# How a three-helix minibinder fits flagellar FliJ

The starting design is a 69-residue minibinder whose three helices lie against two helical stretches of the flagellar protein FliJ.

Starting binder: EDLEELLRQVLEEAADDDEDIEVEIILMEPLIDYLEKRAKKGGGSPSARLILSILKAILAEIKKRRRKQ

FliJ target: MTKWAASLIRISNHEVETLQKRLAEITERRMAAEMRVTLLDAEAEAEAKNAEGDPSAGWYMIGYREGSKRRRADMLVQIEQCQQEEAGARDALSEAFENLKKYEHVAEQAKILAAKKMNAFEAAQMDELSIRRAAVGGR

The predicted pose of the binder on its target:
Amino acid sequence: MTKWAASLIRISNHEVETLQKRLAEITERRMAAEMRVTLLDAEAEAEAKNAEGDPSAGWYMIGYREGSKRRRADMLVQIEQCQQEEAGARDALSEAFENLKKYEHVAEQAKILAAKKMNAFEAAQMDELSIRRAAVGGR
Amino acid sequence: EDLEELLRQVLEEAADDDEDIEVEIILMEPLIDYLEKRAKKGGGSPSARLILSILKAILAEIKKRRRKQ
Repeated sequence: MTKWAASLIRISNHEVETLQKRLAEITERRMAAEMRVTLLDAEAEAEAKNAEGDPSAGWYMIGYREGSKRRRADMLVQIEQCQQEEAGARDALSEAFENLKKYEHVAEQAKILAAKKMNAFEAAQMDELSIRRAAVGGR
Repeated sequence: EDLEELLRQVLEEAADDDEDIEVEIILMEPLIDYLEKRAKKGGGSPSARLILSILKAILAEIKKRRRKQ
């Protein structure tokens, strides 16, 4: 009787797990890009400090700064994209959890109704036995 | 693709073996209403839309069986 509700719960749990894995993967990519920006900033500071007082470093530092600036901008774009993907995955996950809770509620209601049906069936059997006893007994 | 086929098979198998039609209707109608309201608000997920479609078909068949000849 409640097999379809149990099936909905099973399917919904799989959907939740899939979305949780997707969100974790996107979050990992965002954190890696954030770490790379931190490392790029530290590298740029160290290169600038090492270039101080070295007249032969001028042309190298021009190319280095342009490359570092470009890589940093690329990571910032990637971070923003991951943030948007995270927001979408969180919304999808929230919807999936709400549906799962609804299916679990339906399954619980099914258990309650099945228990009521079984009790009513047992009561009807007891009434039938009492009728038979009254028809046979006392004679 | 294969999710759609699996979901259809599982739900049809689960619904086919019910002796208490009134209990099935009592459980399915509020769930269908819930899913329809969710679909209107945000479009619903693809899985929720498929579930809604299958439940409507099952409910229609159950109500047909309830009517006596």

The binder's first helix follows the target's N-terminal helix, its second runs along the stretch from target Glu98 to Leu113, and its third touches both. All three meet target Trp4 in a largely nonpolar centre, with polar contacts toward either end.

The structures are models, and every effect on binding described here comes from a calculation on the interface, with no experiment behind it. Each variant is made from and compared with the best design so far, called the parent sequence.

## The second helix and the loop before it

The first variant carries L31M, and predicted binding is greatly reduced. Binder Leu31, in the second helix, sits against target Lys102, Tyr103 and Val106. With methionine there, the binder cannot be placed reliably. Both side chains are nonpolar, so the site probably depends on leucine's compact, branched shape.

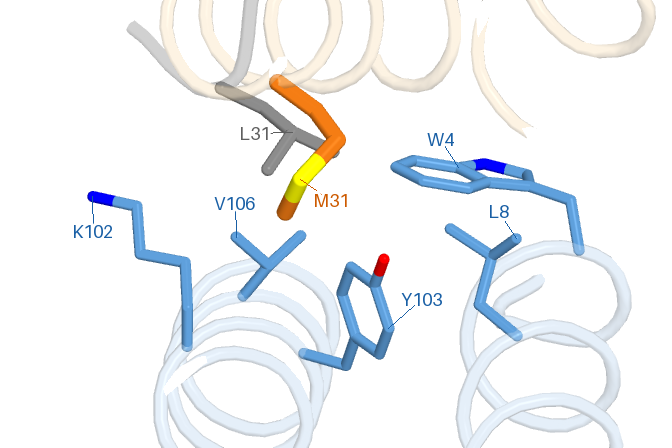
L31M among target Trp4, Leu8, Lys102, Tyr103 and Val106, with the old side chain gray, the new one orange and target residues blue. Throughout, dashed lines are the polar contacts of just the one model drawn; only those that persist from model to model count as bonds in the text.

Combining D20G with P30I makes the modelled interaction much weaker. Binder Asp20, in a loop, forms a salt bridge with target Lys117, which glycine only grazes, although binder Glu19 gains a backbone hydrogen bond to it. Neither residue at position 30 has a steady target contact, yet nearby binder Leu27 loses target Gln109 and Leu113, and binder Leu31 loses Lys102. The lost charge or a reshaped second helix could be responsible.

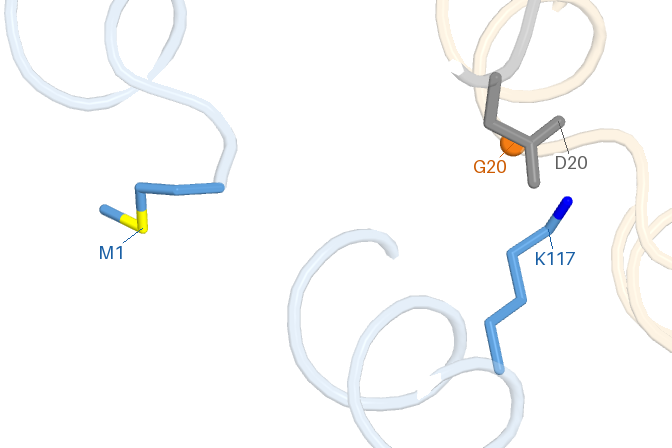
D20G beside target Met1 and Lys117.

With L7V and L31F together, predicted binding falls sharply. In the parent sequence, binder Leu7 touches target Ile11 from the first helix, while Leu31 lies against the patch around target Tyr103. The variant has no dependable placement to inspect. Valine may be too short or phenylalanine too bulky, but their effects cannot be separated.

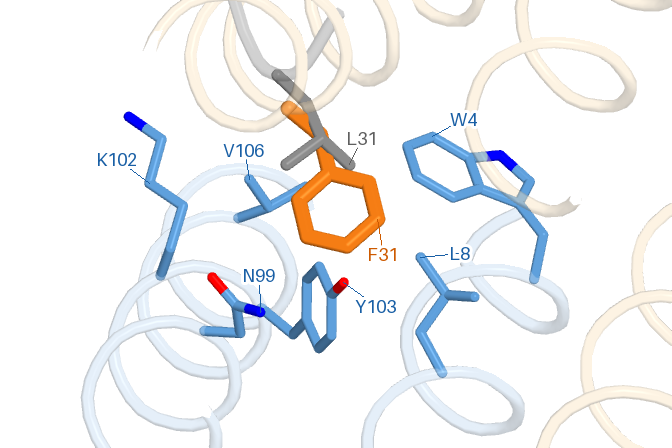
L31F laid onto the earlier design's pose, near target Trp4, Lys102, Tyr103 and Val106.

L27M alone gives a far weaker modelled interaction. Binder Leu27 spans both target helices, touching Trp4, Val106, Gln109, Ala110 and Leu113. Methionine lets go of Gln109 and Leu113, and binder Leu31 again loses target Lys102. New contacts from binder Ile26 to target Leu113 and binder Leu35 to target Tyr103 apparently cannot replace the fit of the branched leucine.

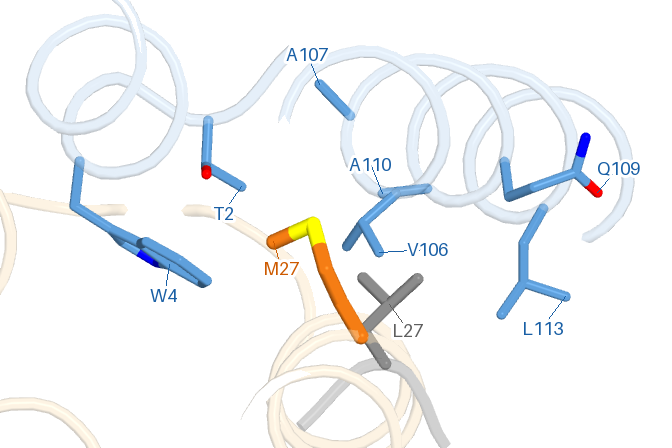
L27M among target Trp4, Val106, Gln109, Ala110 and Leu113.

## Along the target's N-terminal helix

The replacement S47V improves predicted binding. In the binder's third helix, Ser47 hydrogen-bonds to target Glu15, whereas valine rests against that residue. Glutamate has a nonpolar stem beneath its charged tip, and covering it may be worth more than a hydrogen bond that competes with water. S47V joins the parent sequence.

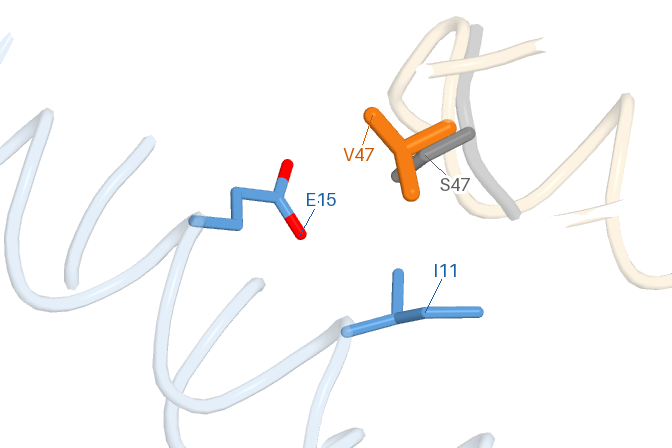
S47V beside target Ile11 and Glu15.

Q9K leaves predicted binding essentially unchanged. Binder Gln9, in the first helix, only brushes target Ser7 and Arg10, and lysine finds no lasting partner. Binder Val23 also slips off target Leu113 at no evident cost. The parent sequence keeps glutamine.

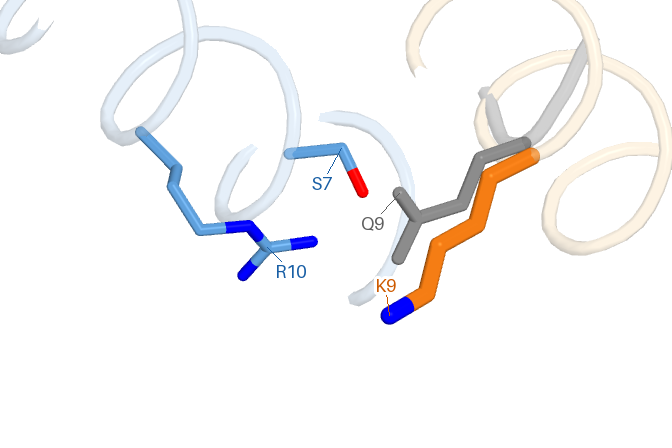
Q9K near target Ser7 and Arg10.

With M28L, the modelled interaction is about as strong as before. Methionine and leucine both lie against target Trp4 from this second-helix position, so either seems to supply the nonpolar surface the ring needs. This tolerance contrasts with binder positions 27 and 31, where the same two residues are not interchangeable. Met28 stays.

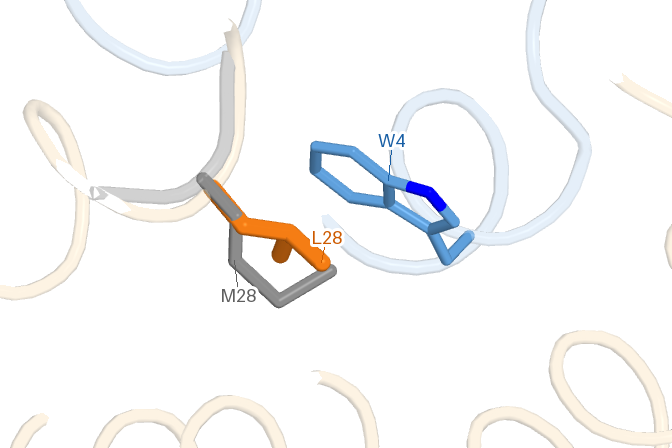
M28L beside target Trp4.

Next comes E13L, which reduces predicted binding. In the parent's first helix, Glu13 leans on target Lys3, hydrogen-bonds to Ser7 and forms a salt bridge with Arg10. Leucine does none of this and merely skims target Trp4. Binder Asp2 and Leu6 gain contacts along the same target helix, while binder Leu55 loses Trp4. An acidic side chain appears better suited to this polar, positively charged patch.

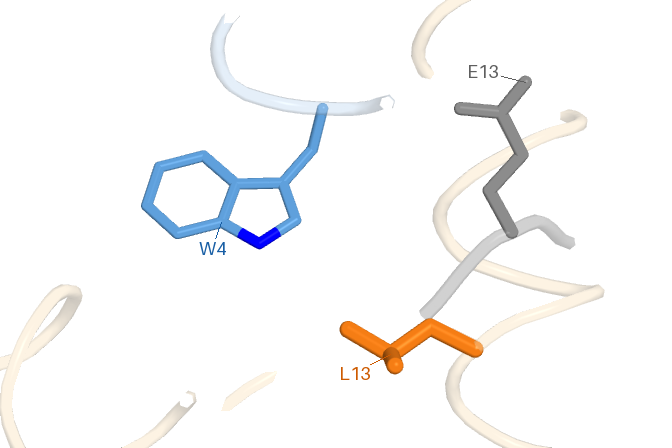
E13L near target Trp4, with the old binder laid onto the new pose.

When E13N is paired with V47A, the modelled interaction gets much weaker. Binder Asn13 keeps the contact with target Lys3 and the hydrogen bond to Ser7, but has no charge to pair with Arg10. Binder Ala47 still touches target Glu15, with less surface to offer. Elsewhere, binder Tyr34 stops resting on target Asn99, while contacts appear at target Thr2 and Trp4. Either replacement, or both, could account for the decline.

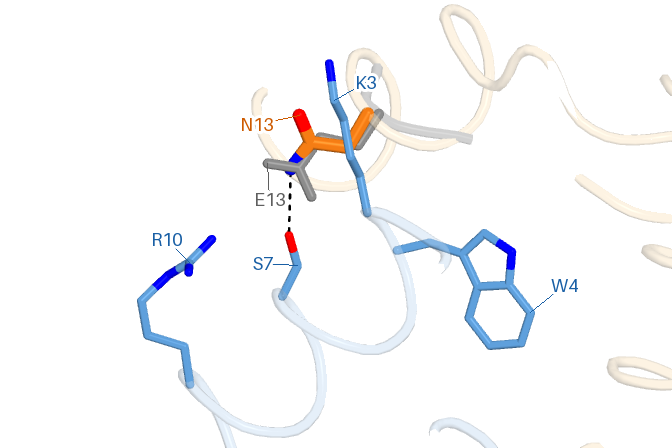
E13N among target Lys3, Trp4, Ser7 and Arg10.

For E13I with E19G, predicted binding is greatly reduced. No trustworthy arrangement of the complex emerges, so only the old contacts offer clues. Isoleucine cannot reproduce binder Glu13's polar bonds to target Ser7 and Arg10. Binder Glu19 hardly reaches target Lys117, but glycine could make its loop more flexible.

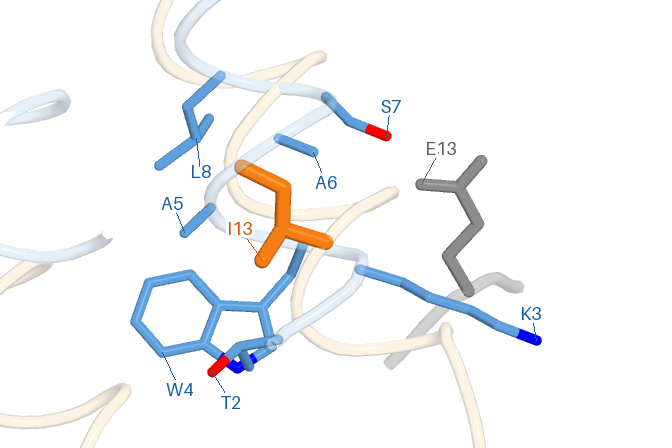
E13I laid onto the earlier design's pose, near target Lys3, Trp4, Ser7 and Leu8.

## The target face from Glu98 to Leu113

A variant with R38Y and V47N has a far weaker modelled interaction. Tyrosine removes the charge that lets binder Arg38, in the second helix, form a salt bridge with target Glu98. Asparagine puts a polar amide where binder Val47 meets target Glu15. Both are plausible costs, but the variant's position on the target is too uncertain to show what happens.

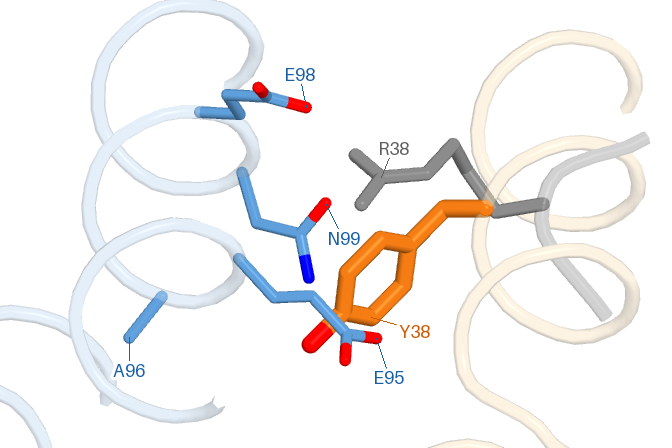
R38Y laid onto the earlier design's pose, near target Glu95, Ala96, Glu98 and Asn99.

Y34H reduces predicted binding by a wide margin. Binder Tyr34 lies against target Asn99 and Lys102 and hydrogen-bonds to Asn99. Histidine keeps that bond and the Lys102 contact, but its packing shifts from Asn99 to Glu98, and binder Leu31 loses Lys102. The hydrogen bond alone seems insufficient, and the larger ring may help seat the second helix.

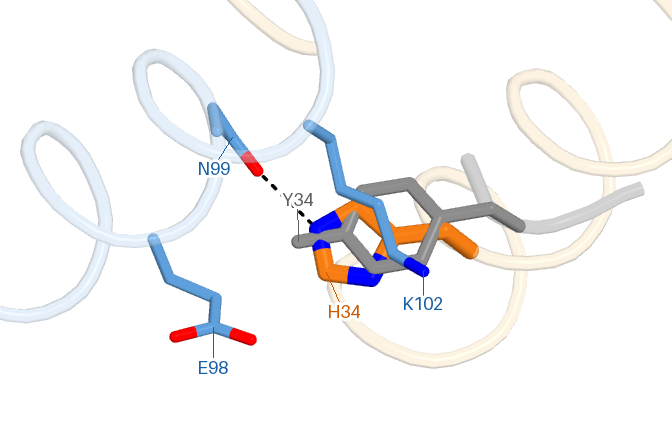
Y34H beside target Glu98, Asn99 and Lys102.

After L31Q, the modelled interaction is much weaker. Glutamine brings a polar amide to the spot where binder Leu31 meets target Tyr103, Val106 and Lys102, and the binder no longer has a well-defined placement. Burying an amide without partners is usually costly. Together with the methionine result, this suggests that both shape and nonpolar character matter here.

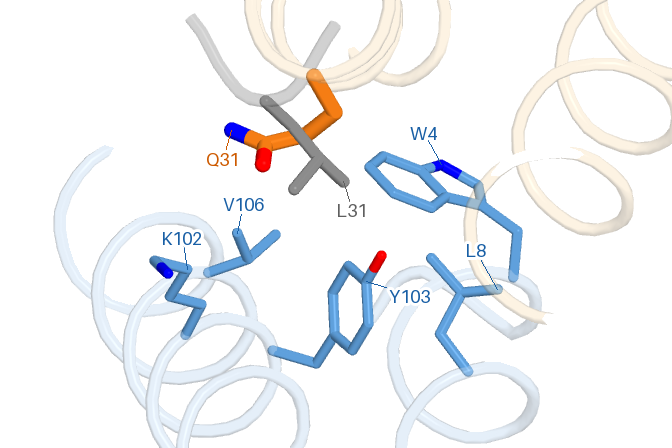
L31Q among target Trp4, Leu8, Lys102, Tyr103 and Val106.

Introducing L27V and A48L together cuts predicted binding steeply. Binder Val27 keeps most of leucine's partners but falls short of target Leu113. Binder Leu48 only grazes target Glu95 and Asn99, while binder Tyr34 loses its hold on Asn99, perhaps through crowding. Contacts also shift at target Lys3, which trades binder Glu13 for Asp16. Neither replacement can be singled out.

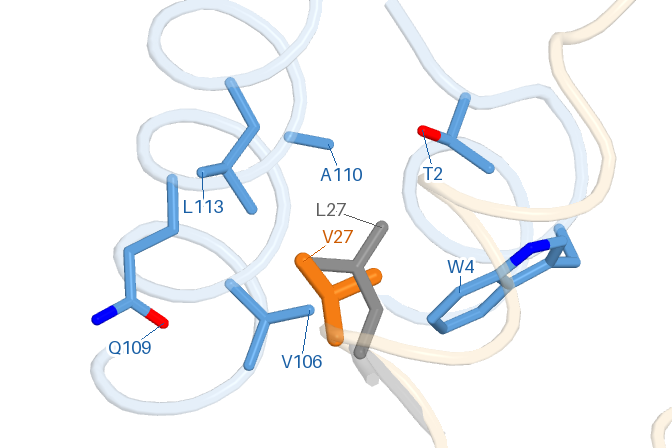
L27V among target Trp4, Val106, Gln109, Ala110 and Leu113.

## Around target Glu15 and Trp4

With L6Q and S45R, the modelled interaction gets stronger. Binder position 6 touches target Ile11 as either leucine or glutamine. In the loop before the third helix, binder Ser45 hydrogen-bonds to target Glu15 and has a backbone hydrogen bond with Glu95. Arginine keeps the backbone bond, forms a salt bridge with Glu15 and lies along target Ala92 and Glu95. Binder Arg38 also gains contact with Glu95, while binder Val23 leaves target Leu113.

A long, positive side chain between acidic residues on both target helices is the likelier explanation, although no variant isolates it. Both replacements enter the parent sequence.

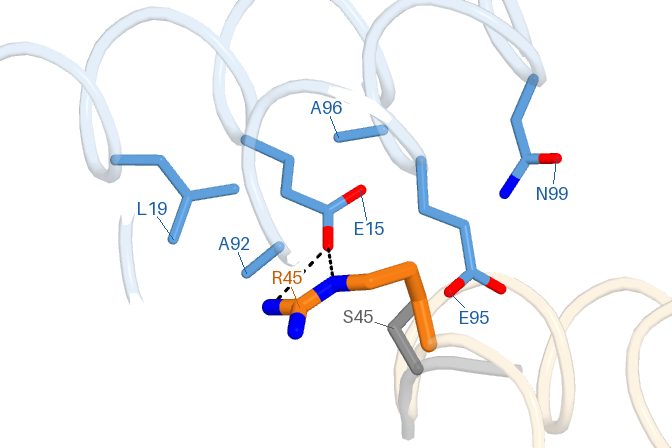
S45R among target Glu15, Leu19, Ala92 and Glu95.

L27M, now made in this parent sequence, reduces predicted binding. Methionine retains target Val106 and Ala110 but gives up Trp4, Gln109 and Leu113, and binder Glu24 loses its hydrogen bond to Trp4. Binder Glu22 gains a salt bridge with target Lys117, and binder Leu35 reaches target Tyr103. In both backgrounds, gains elsewhere seem unable to offset leucine's broader coverage.

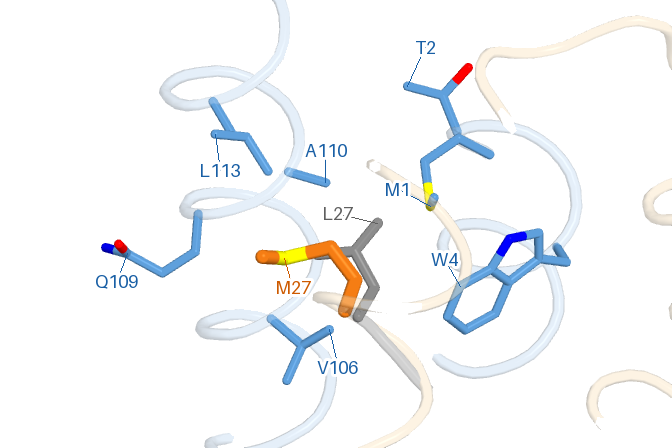
L27M near target Trp4, Val106, Gln109, Ala110 and Leu113.

E24Q makes little difference to the modelled interaction. Binder Glu24, in the second helix, touches and hydrogen-bonds to target Trp4, while glutamine scarcely reaches it. That bond therefore looks dispensable, though the contacts do not explain why. The replacement is not carried forward.

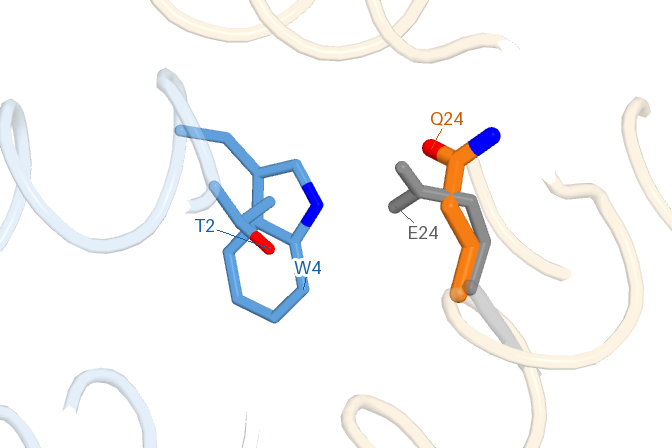
E24Q beside target Thr2 and Trp4.

## The interface as a whole

The best design carries L6Q, S45R and S47V. Its predicted binding is improved over the starting design, and its interface is modelled with confidence.

Final binder: EDLEEQLRQVLEEAADDDEDIEVEIILMEPLIDYLEKRAKKGGGRPVARLILSILKAILAEIKKRRRKQ

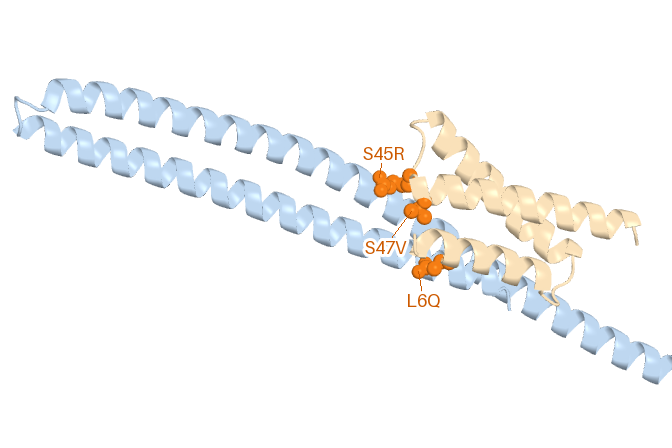
The final complex, with the target pale blue, the binder pale orange and the side chains from L6Q, S45R and S47V as orange spheres.

Against FliJ, the predictions favor a closely fitted nonpolar centre. That means leucine at binder position 27, reaching from target Trp4 to Leu113, and leucine at 31, against target Lys102, Tyr103 and Val106. Binder position 28 accepts methionine or leucine beside Trp4, and tyrosine is preferred to histidine at 34.

Around that centre, they favor complementary charges: glutamate at binder position 13 for the target's basic N-terminal patch, and probably arginine at 38 and 45 for target Glu15, Glu95 and Glu98, although the evidence for both arginines comes from paired replacements. Valine suits binder position 47 better than serine, while positions 9 and 24 tolerate the replacements tried.

The models argue against putting methionine at 27 or 31, introducing a polar side chain at 31, or removing the charge at 13. New contacts elsewhere do not rescue predicted binding in the variants that disturb these positions.